# Mutating a nanobody against a Pseudomonadaceae integrase

The target is an integrase from Pseudomonadaceae, possibly a single domain of it: MHPLVEAVHHSTKRYRKKGGKANRRQQHARMIKFSQFCAAEGLNSPQQIGARQVIRYWRTEPMMRLADKTLENHYYALVILWELCGKSGTPPRPFMKAEREQRSQP

The starting nanobody, numbered sequentially along its chain, is: DVQLQESGGGLVQAGGSLRLSCAASGSVDDFFFMGWWRQAPGKEREFVARIIDESSTLLADSVKGRFTISIDSAENTLALQMNRLKPEDTAVYYCFARRDGGYWGQGTQVTVSS

This is the structural model for those sequences.
Amino acid sequence: MHPLVEAVHHSTKRYRKKGGKANRRQQHARMIKFSQFCAAEGLNSPQQIGARQVIRYWRTEPMMRLADKTLENHYYALVILWELCGKSGTPPRPFMKAEREQRSQP
Amino acid sequence: DVQLQESGGGLVQAGGSLRLSCAASGSVDDFFFMGWWRQAPGKEREFVARIIDESSTLLADSVKGRFTISIDSAENTLALQMNRLKPEDTAVYYCFARRDGGYWGQGTQVTVSS
Repeated sequence: MHPLVEAVHHSTKRYRKKGGKANRRQQHARMIKFSQFCAAEGLNSPQQIGARQVIRYWRTEPMMRLADKTLENHYYALVILWELCGKSGTPPRPFMKAEREQRSQP
Repeated sequence: DVQLQESGGGLVQAGGSLRLSCAASGSVDDFFFMGWWRQAPGKEREFVARIIDESSTLLADSVKGRFTISIDSAENTLALQMNRLKPEDTAVYYCFARRDGGYWGQGTQVTVSS
């Protein structure tokens, strides 16, 4: 397991400890998916995660395809991860459907 | 619903110590993690420390070696021991707890005079 992904998994494993709650399992999976994206971008520790990675994550094809509600729930998972990693403020918000359609136009 | 109440703030001279406490209405063991953020006038709220359990703590670089975060399960409280305080530590300190939602206390003022 990549060191960054392992660090995120280790610090978040208690979050899903109260199993049976679908929301917690989904949110944990979203945190791990984002950490895998950061690892693929060449980051090696959670301390290196920044707003740049979050913005780039929102621009990936899978994120660009999500319904606004699903994308918003993804954002809330990153808010929790942001807090856990000791970041100030909140992560950059995703682009909603109207914004994504405007950006994709020639 | 979760209620958090901070105490222990006050005025202290630079170099002094304070211990903040945060009492929770629910069991502290039910939270994913708890922590402390602070906000100085005209600035954004910034991270100070958070604790998942006794062996999993994180402190901001600006407070490492001076502050210690802990949970007392018997008293059901979160604590922040603040040593060698500096005027830059002056802020309102907020207790935070994460369950599914995030919960904030009302804050306690810490003022460090030079």

All structures here are predicted, and the binding outcomes are computed from them, not measured.

## Binder F32 and the surrounding loops

Step 1 makes F32I, L58R and D100T in the starting binder, and predicted affinity is lower. F32 had nestled among target S11, T12, R14, Y15, I80 and L84, while D100 formed a salt bridge with target R24. The variant docks differently: I32 meets target N23, Q27 and I80, position 58 moves from target C85 to E83, and T100 reaches target N73. No single mutation can be blamed. The start remains the parent sequence, the best design so far, on which the next step builds.

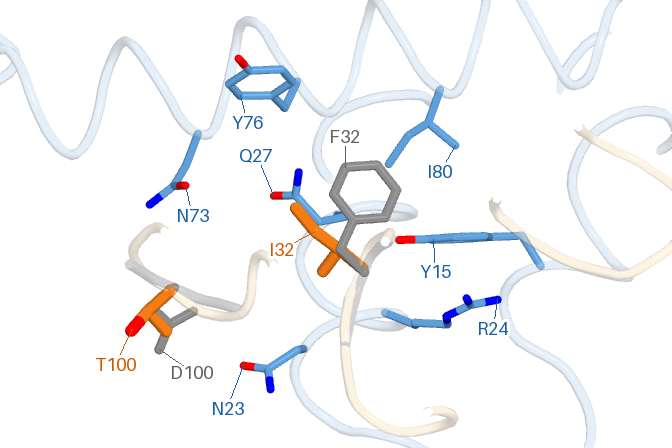
F32I and D100T near target Y15, R24, N73 and I80, with the old binder overlaid on the new pose, old side chains gray, new ones orange and target residues blue. Here and below, any dashes link polar atoms that lie close in one sampled model; some don't hold up in repeat predictions, and the text doesn't count them.

Step 2 combines F32I, F96V and R98L, and ranks far lower. In the parent sequence, F96 rests against target E83, while R98 lies along target I80 and pairs with E83's charge. The variant cannot be placed reliably, so the cost of losing two rings and a salt bridge is only inferred.

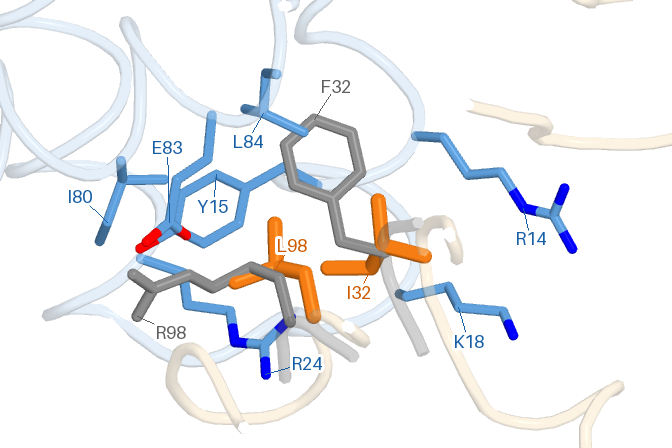
F32I and R98L, with target Y15, I80, E83 and L84.

Step 3 introduces S56D alone, and predicted affinity is higher. This CDR2 serine only grazed target H10, whereas the aspartate hydrogen-bonds to target S11. The new bond plausibly explains the gain, although binder F32 loses contact with target R14. S56D joins the parent sequence.

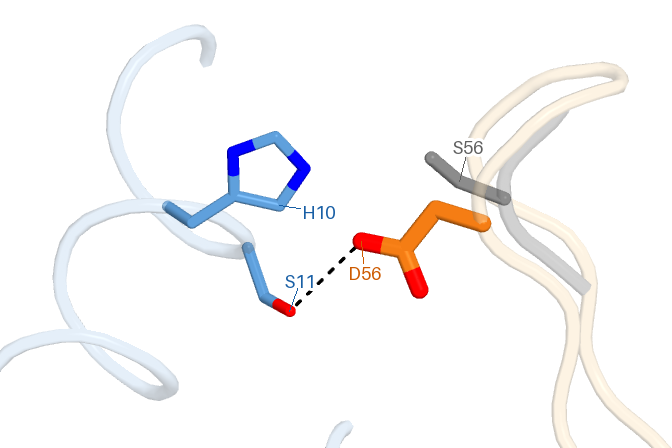
S56D beside target H10 and S11.

With D30E, F33H and R50L, step 4 ranks far lower. E30 has no lasting partner, H33 hydrogen-bonds to target E83, and L50 still touches target L84 but cannot reproduce arginine's hydrogen bond to its backbone. The binder shifts, and its F32 leaves target T12 and I80, suggesting that the disruption spreads beyond the mutated sites.

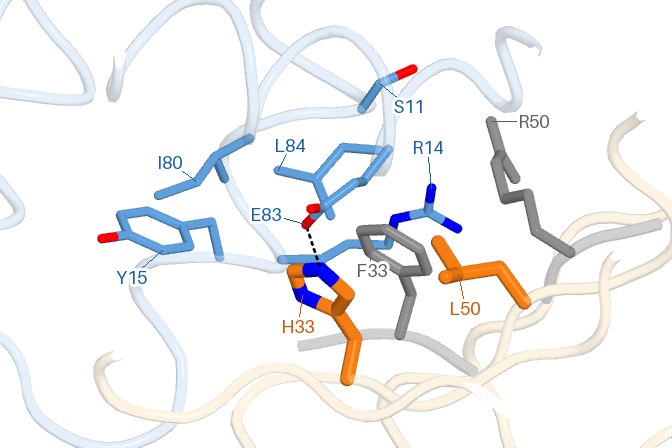
F33H and R50L near target I80, E83 and L84.

## From target K18 and R24 across to CDR2

Step 5 brings D29T, R99D and G101R, and the design ranks higher. T29 keeps the backbone hydrogen bond to target K18, and position 101 makes no stable contact before or after. R99 only skimmed target G19, but D99 forms a salt bridge with target R24. Placing an acid by this basic patch is the likeliest benefit, though it is not tested alone. All three mutations carry forward.

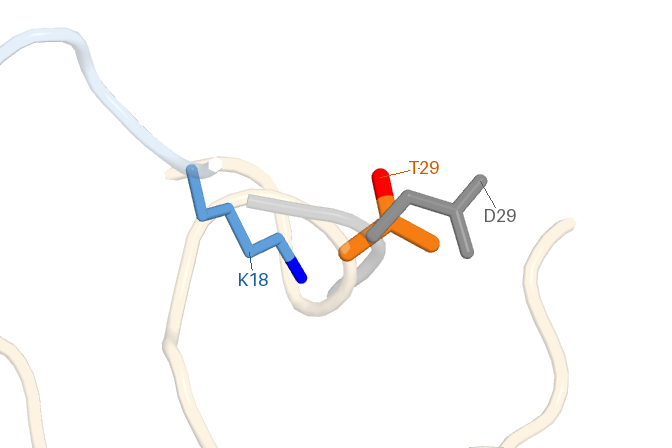
D29T beside target K18.

Predicted affinity is far lower after step 6, which makes D30G, R50T and L58I. G30 gives up a faint contact with target K18, T50 loses the hydrogen bond to target L84, and I58 no longer lies against target C85. Binder F47 also loses its backbone bond to target S88. Together these changes probably loosen the hold on the end of this target helix.

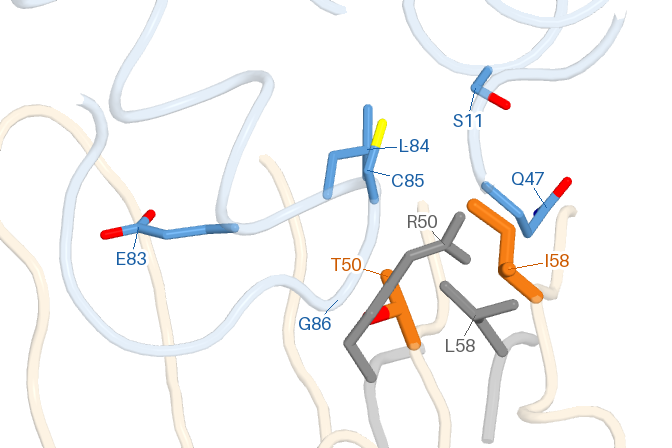
L58I and R50T, with target S11, L84, C85 and G86.

Step 7, the single mutation D100R, ranks lower. The CDR3 salt bridge to target R24 gives way to glancing contacts with target N23 and R24. A positive side chain appears poorly suited to a site facing another arginine.

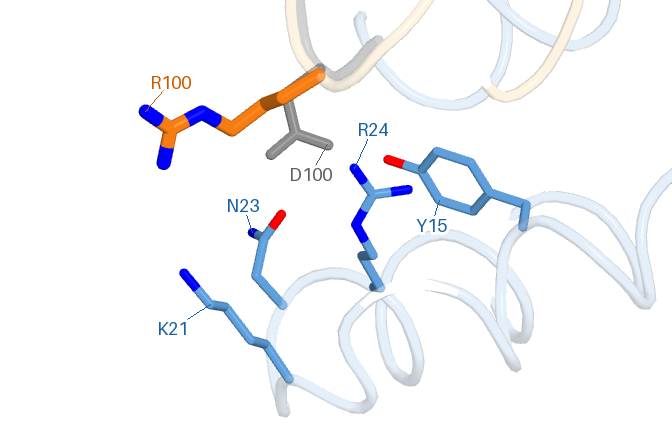
D100R near target K21, N23 and R24.

Step 8 tries T29I, D56E and D100N, giving lower predicted affinity. I29 retains the backbone bond to target K18, and E56 hydrogen-bonds to target S11, which D56 only brushes in the current parent sequence. N100 trades the salt bridge with target R24 for a hydrogen bond. Asparagine resembles aspartate in shape, so the missing charge is a reasonable suspect.

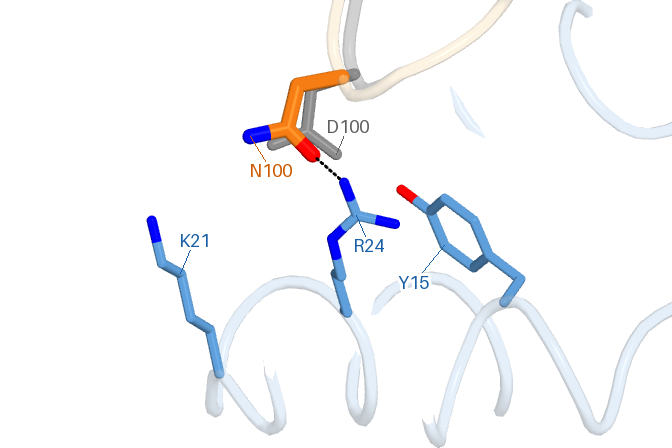
D100N, with target Y15, K21 and R24.

## The aromatic residues facing target E83 and L84

F32V, R50H and F96Y make up step 9, which ranks far lower. H50 hydrogen-bonds to the backbone of target E83 and L84, and Y96 adds a bond to E83. However, V32 reaches only target Y15, where phenylalanine also covered T12, I80 and L84, and binder I52 loses its packing against target S11 and L84. The added polar bonds seem unable to replace that buried surface.

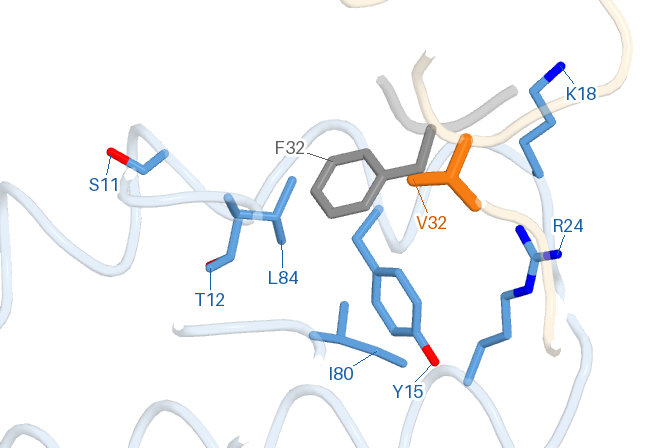
F32V among target T12, Y15, I80 and L84.

Step 10 adds just a hydroxyl group, through F33Y, and predicted affinity is far lower. The ring still contacts target E83 and L84 and gains a hydrogen bond to E83, but binder framework residue W37 loses its own contact with E83. The site may be too snug for the extra atom, although the contacts do not fully explain so large a drop.

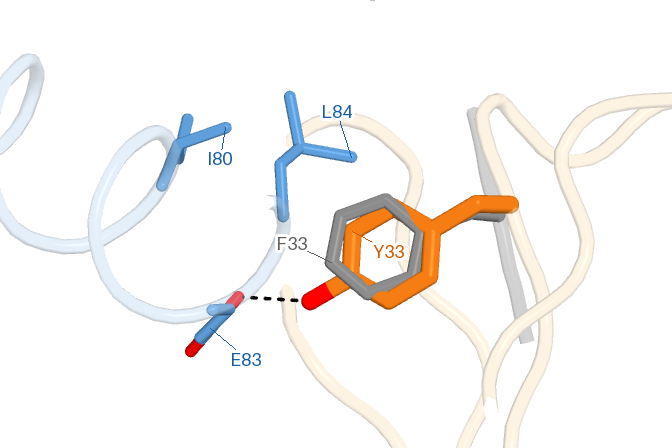
F33Y beside target I80, E83 and L84.

In step 11, F33K, D99E and D100Q rank lower than the parent sequence. K33 exchanges the ring's packing for a salt bridge with target E83, E99 keeps a bridge to target R24, and Q100 leaves R24 for target Q27 and Y76. The binder adopts another pose, making the three effects hard to separate.

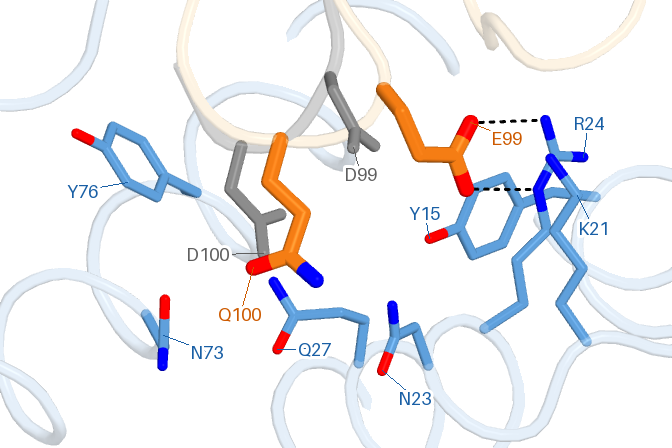
D100Q and D99E near target R24, Q27 and Y76, with the old binder overlaid on the new pose.

## The charged side chains of CDR2 and CDR3

Step 12 makes D56T, and predicted affinity is lower. Aspartate's light contact with target H10 and S11 disappears. So faint a contact explains little, but aspartate now outranks both serine and threonine in single mutations, hinting that its charge or shape suits this site.

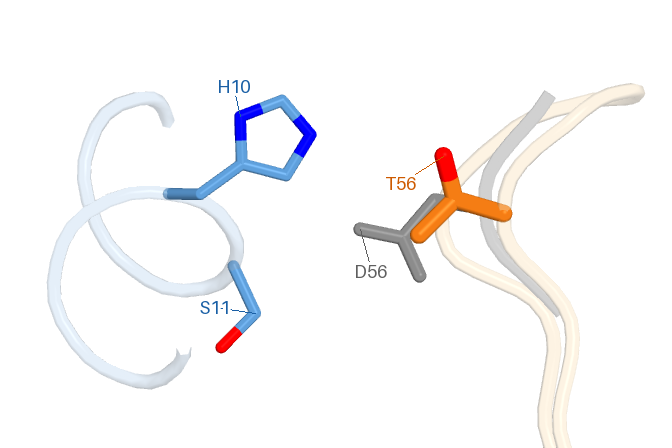
D56T, with target H10 and S11.

D100W, in step 13, ranks far lower. Tryptophan leans against target N23 and Q27 in place of the salt bridge with R24, and binder R50 loses its packing against target L84. Bulk seems a poor substitute for charge here.

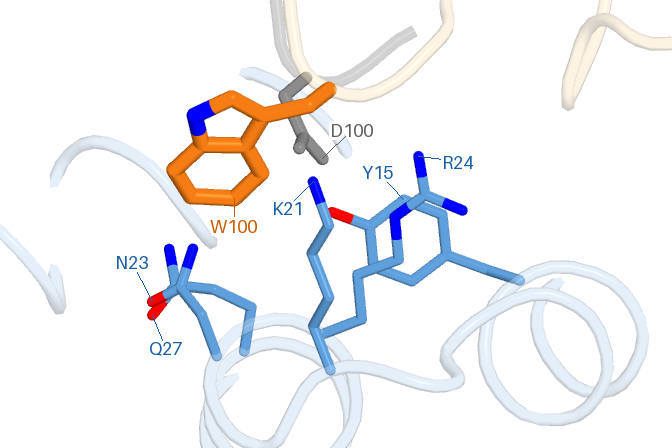
D100W near target N23, R24 and Q27.

Step 14 tests R98Q, and predicted affinity is far lower. Arginine had offered a long aliphatic stem to target I80 and a positive tip to target E83. Glutamine is shorter and neutral, so it probably falls short in both roles, but the model yields no dependable pose to confirm this.

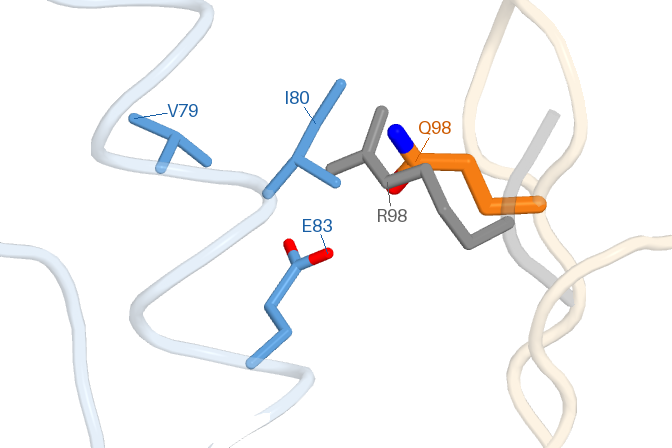
R98Q by target V79, I80 and E83, with the variant overlaid on the earlier design's pose.

## CDR1 and CDR2 beside the target's basic residues

Step 15 combines D30S, F31L and I52V, and ranks higher. Where D30 hardly reached target K18, S30 sits against target K21 and makes a backbone hydrogen bond with R24. L31 preserves the backbone bond to target K18. The smaller V52 draws back from target S11, R14 and L84, while binder D56 settles against S11. The new contacts at position 30 may drive the gain, but no mutation is isolated. All three enter the parent sequence.

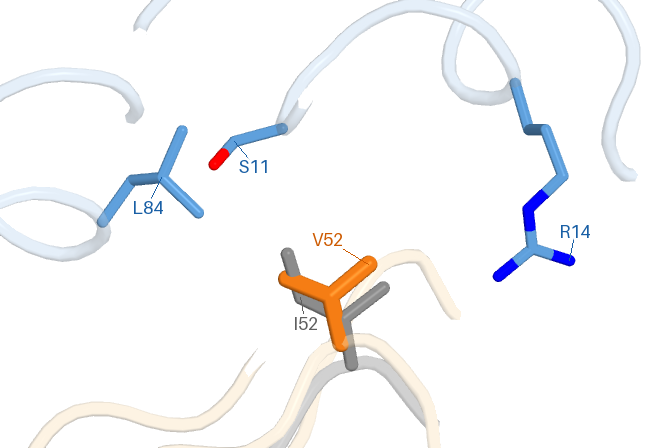
I52V near target S11, R14 and L84.

Step 16 makes S30D, D53E and D100N, and predicted affinity is lower. E53 keeps the salt bridge with target R14 and adds packing, but D30 gives up serine's close contacts. N100 hydrogen-bonds to target Y15 and R24, yet neither it nor binder D99 now forms a salt bridge with R24. Weaker charge pairing is a plausible cause, and the parent sequence stands.

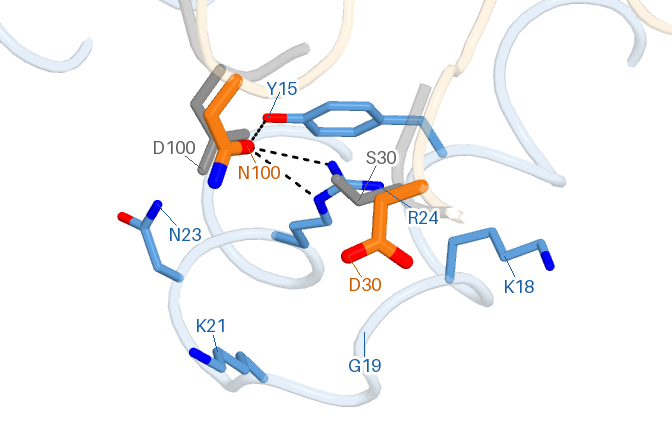
D100N and S30D, with target Y15, K18, K21 and R24.

## The interface as a whole

The best design comes from step 15 and ranks far higher than the start. It carries D29T, D30S, F31L, I52V, S56D, R99D and G101R, and its interface is predicted with confidence.

Its sequence is: DVQLQESGGGLVQAGGSLRLSCAASGSVTSLFFMGWWRQAPGKEREFVARIVDESDTLLADSVKGRFTISIDSAENTLALQMNRLKPEDTAVYYCFARDDRGYWGQGTQVTVSS

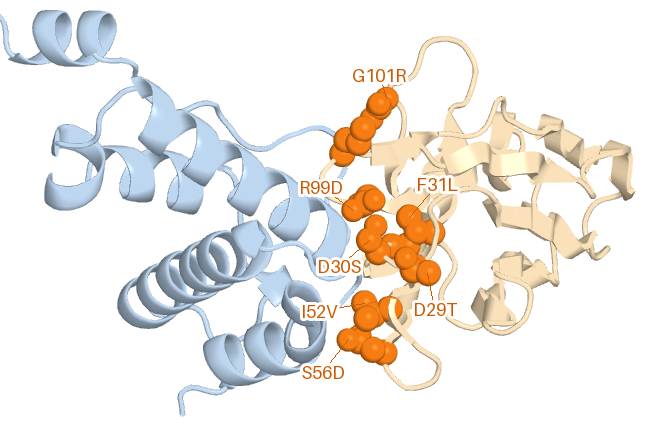
The final complex, with the target pale blue, the binder pale orange and side chains that differ from the start as orange spheres.

The predictions favor a binder that covers target I80, E83 and L84 with aromatic rings and arginines. Single mutations support keeping phenylalanine at 33 and arginine at 98. The case for F32, F96 and R50, and for L58 against target C85, rests on combined mutations. Binder W37 and F47 add framework contacts but are never varied.

Around this core, the predictions favor well-placed acids: D99 and D100 facing target R24, D99 also reaching target K21, and D56 beside target S11. Binder D53 pairs with target R14, while the best design has a small, neutral serine at 30. The changes to avoid are shrinking F32, adding a hydroxyl to F33, shortening R50 or R98, and removing the negative charge at 100. An extra hydrogen bond does not ensure higher predicted affinity when it comes at the expense of packing or a salt bridge.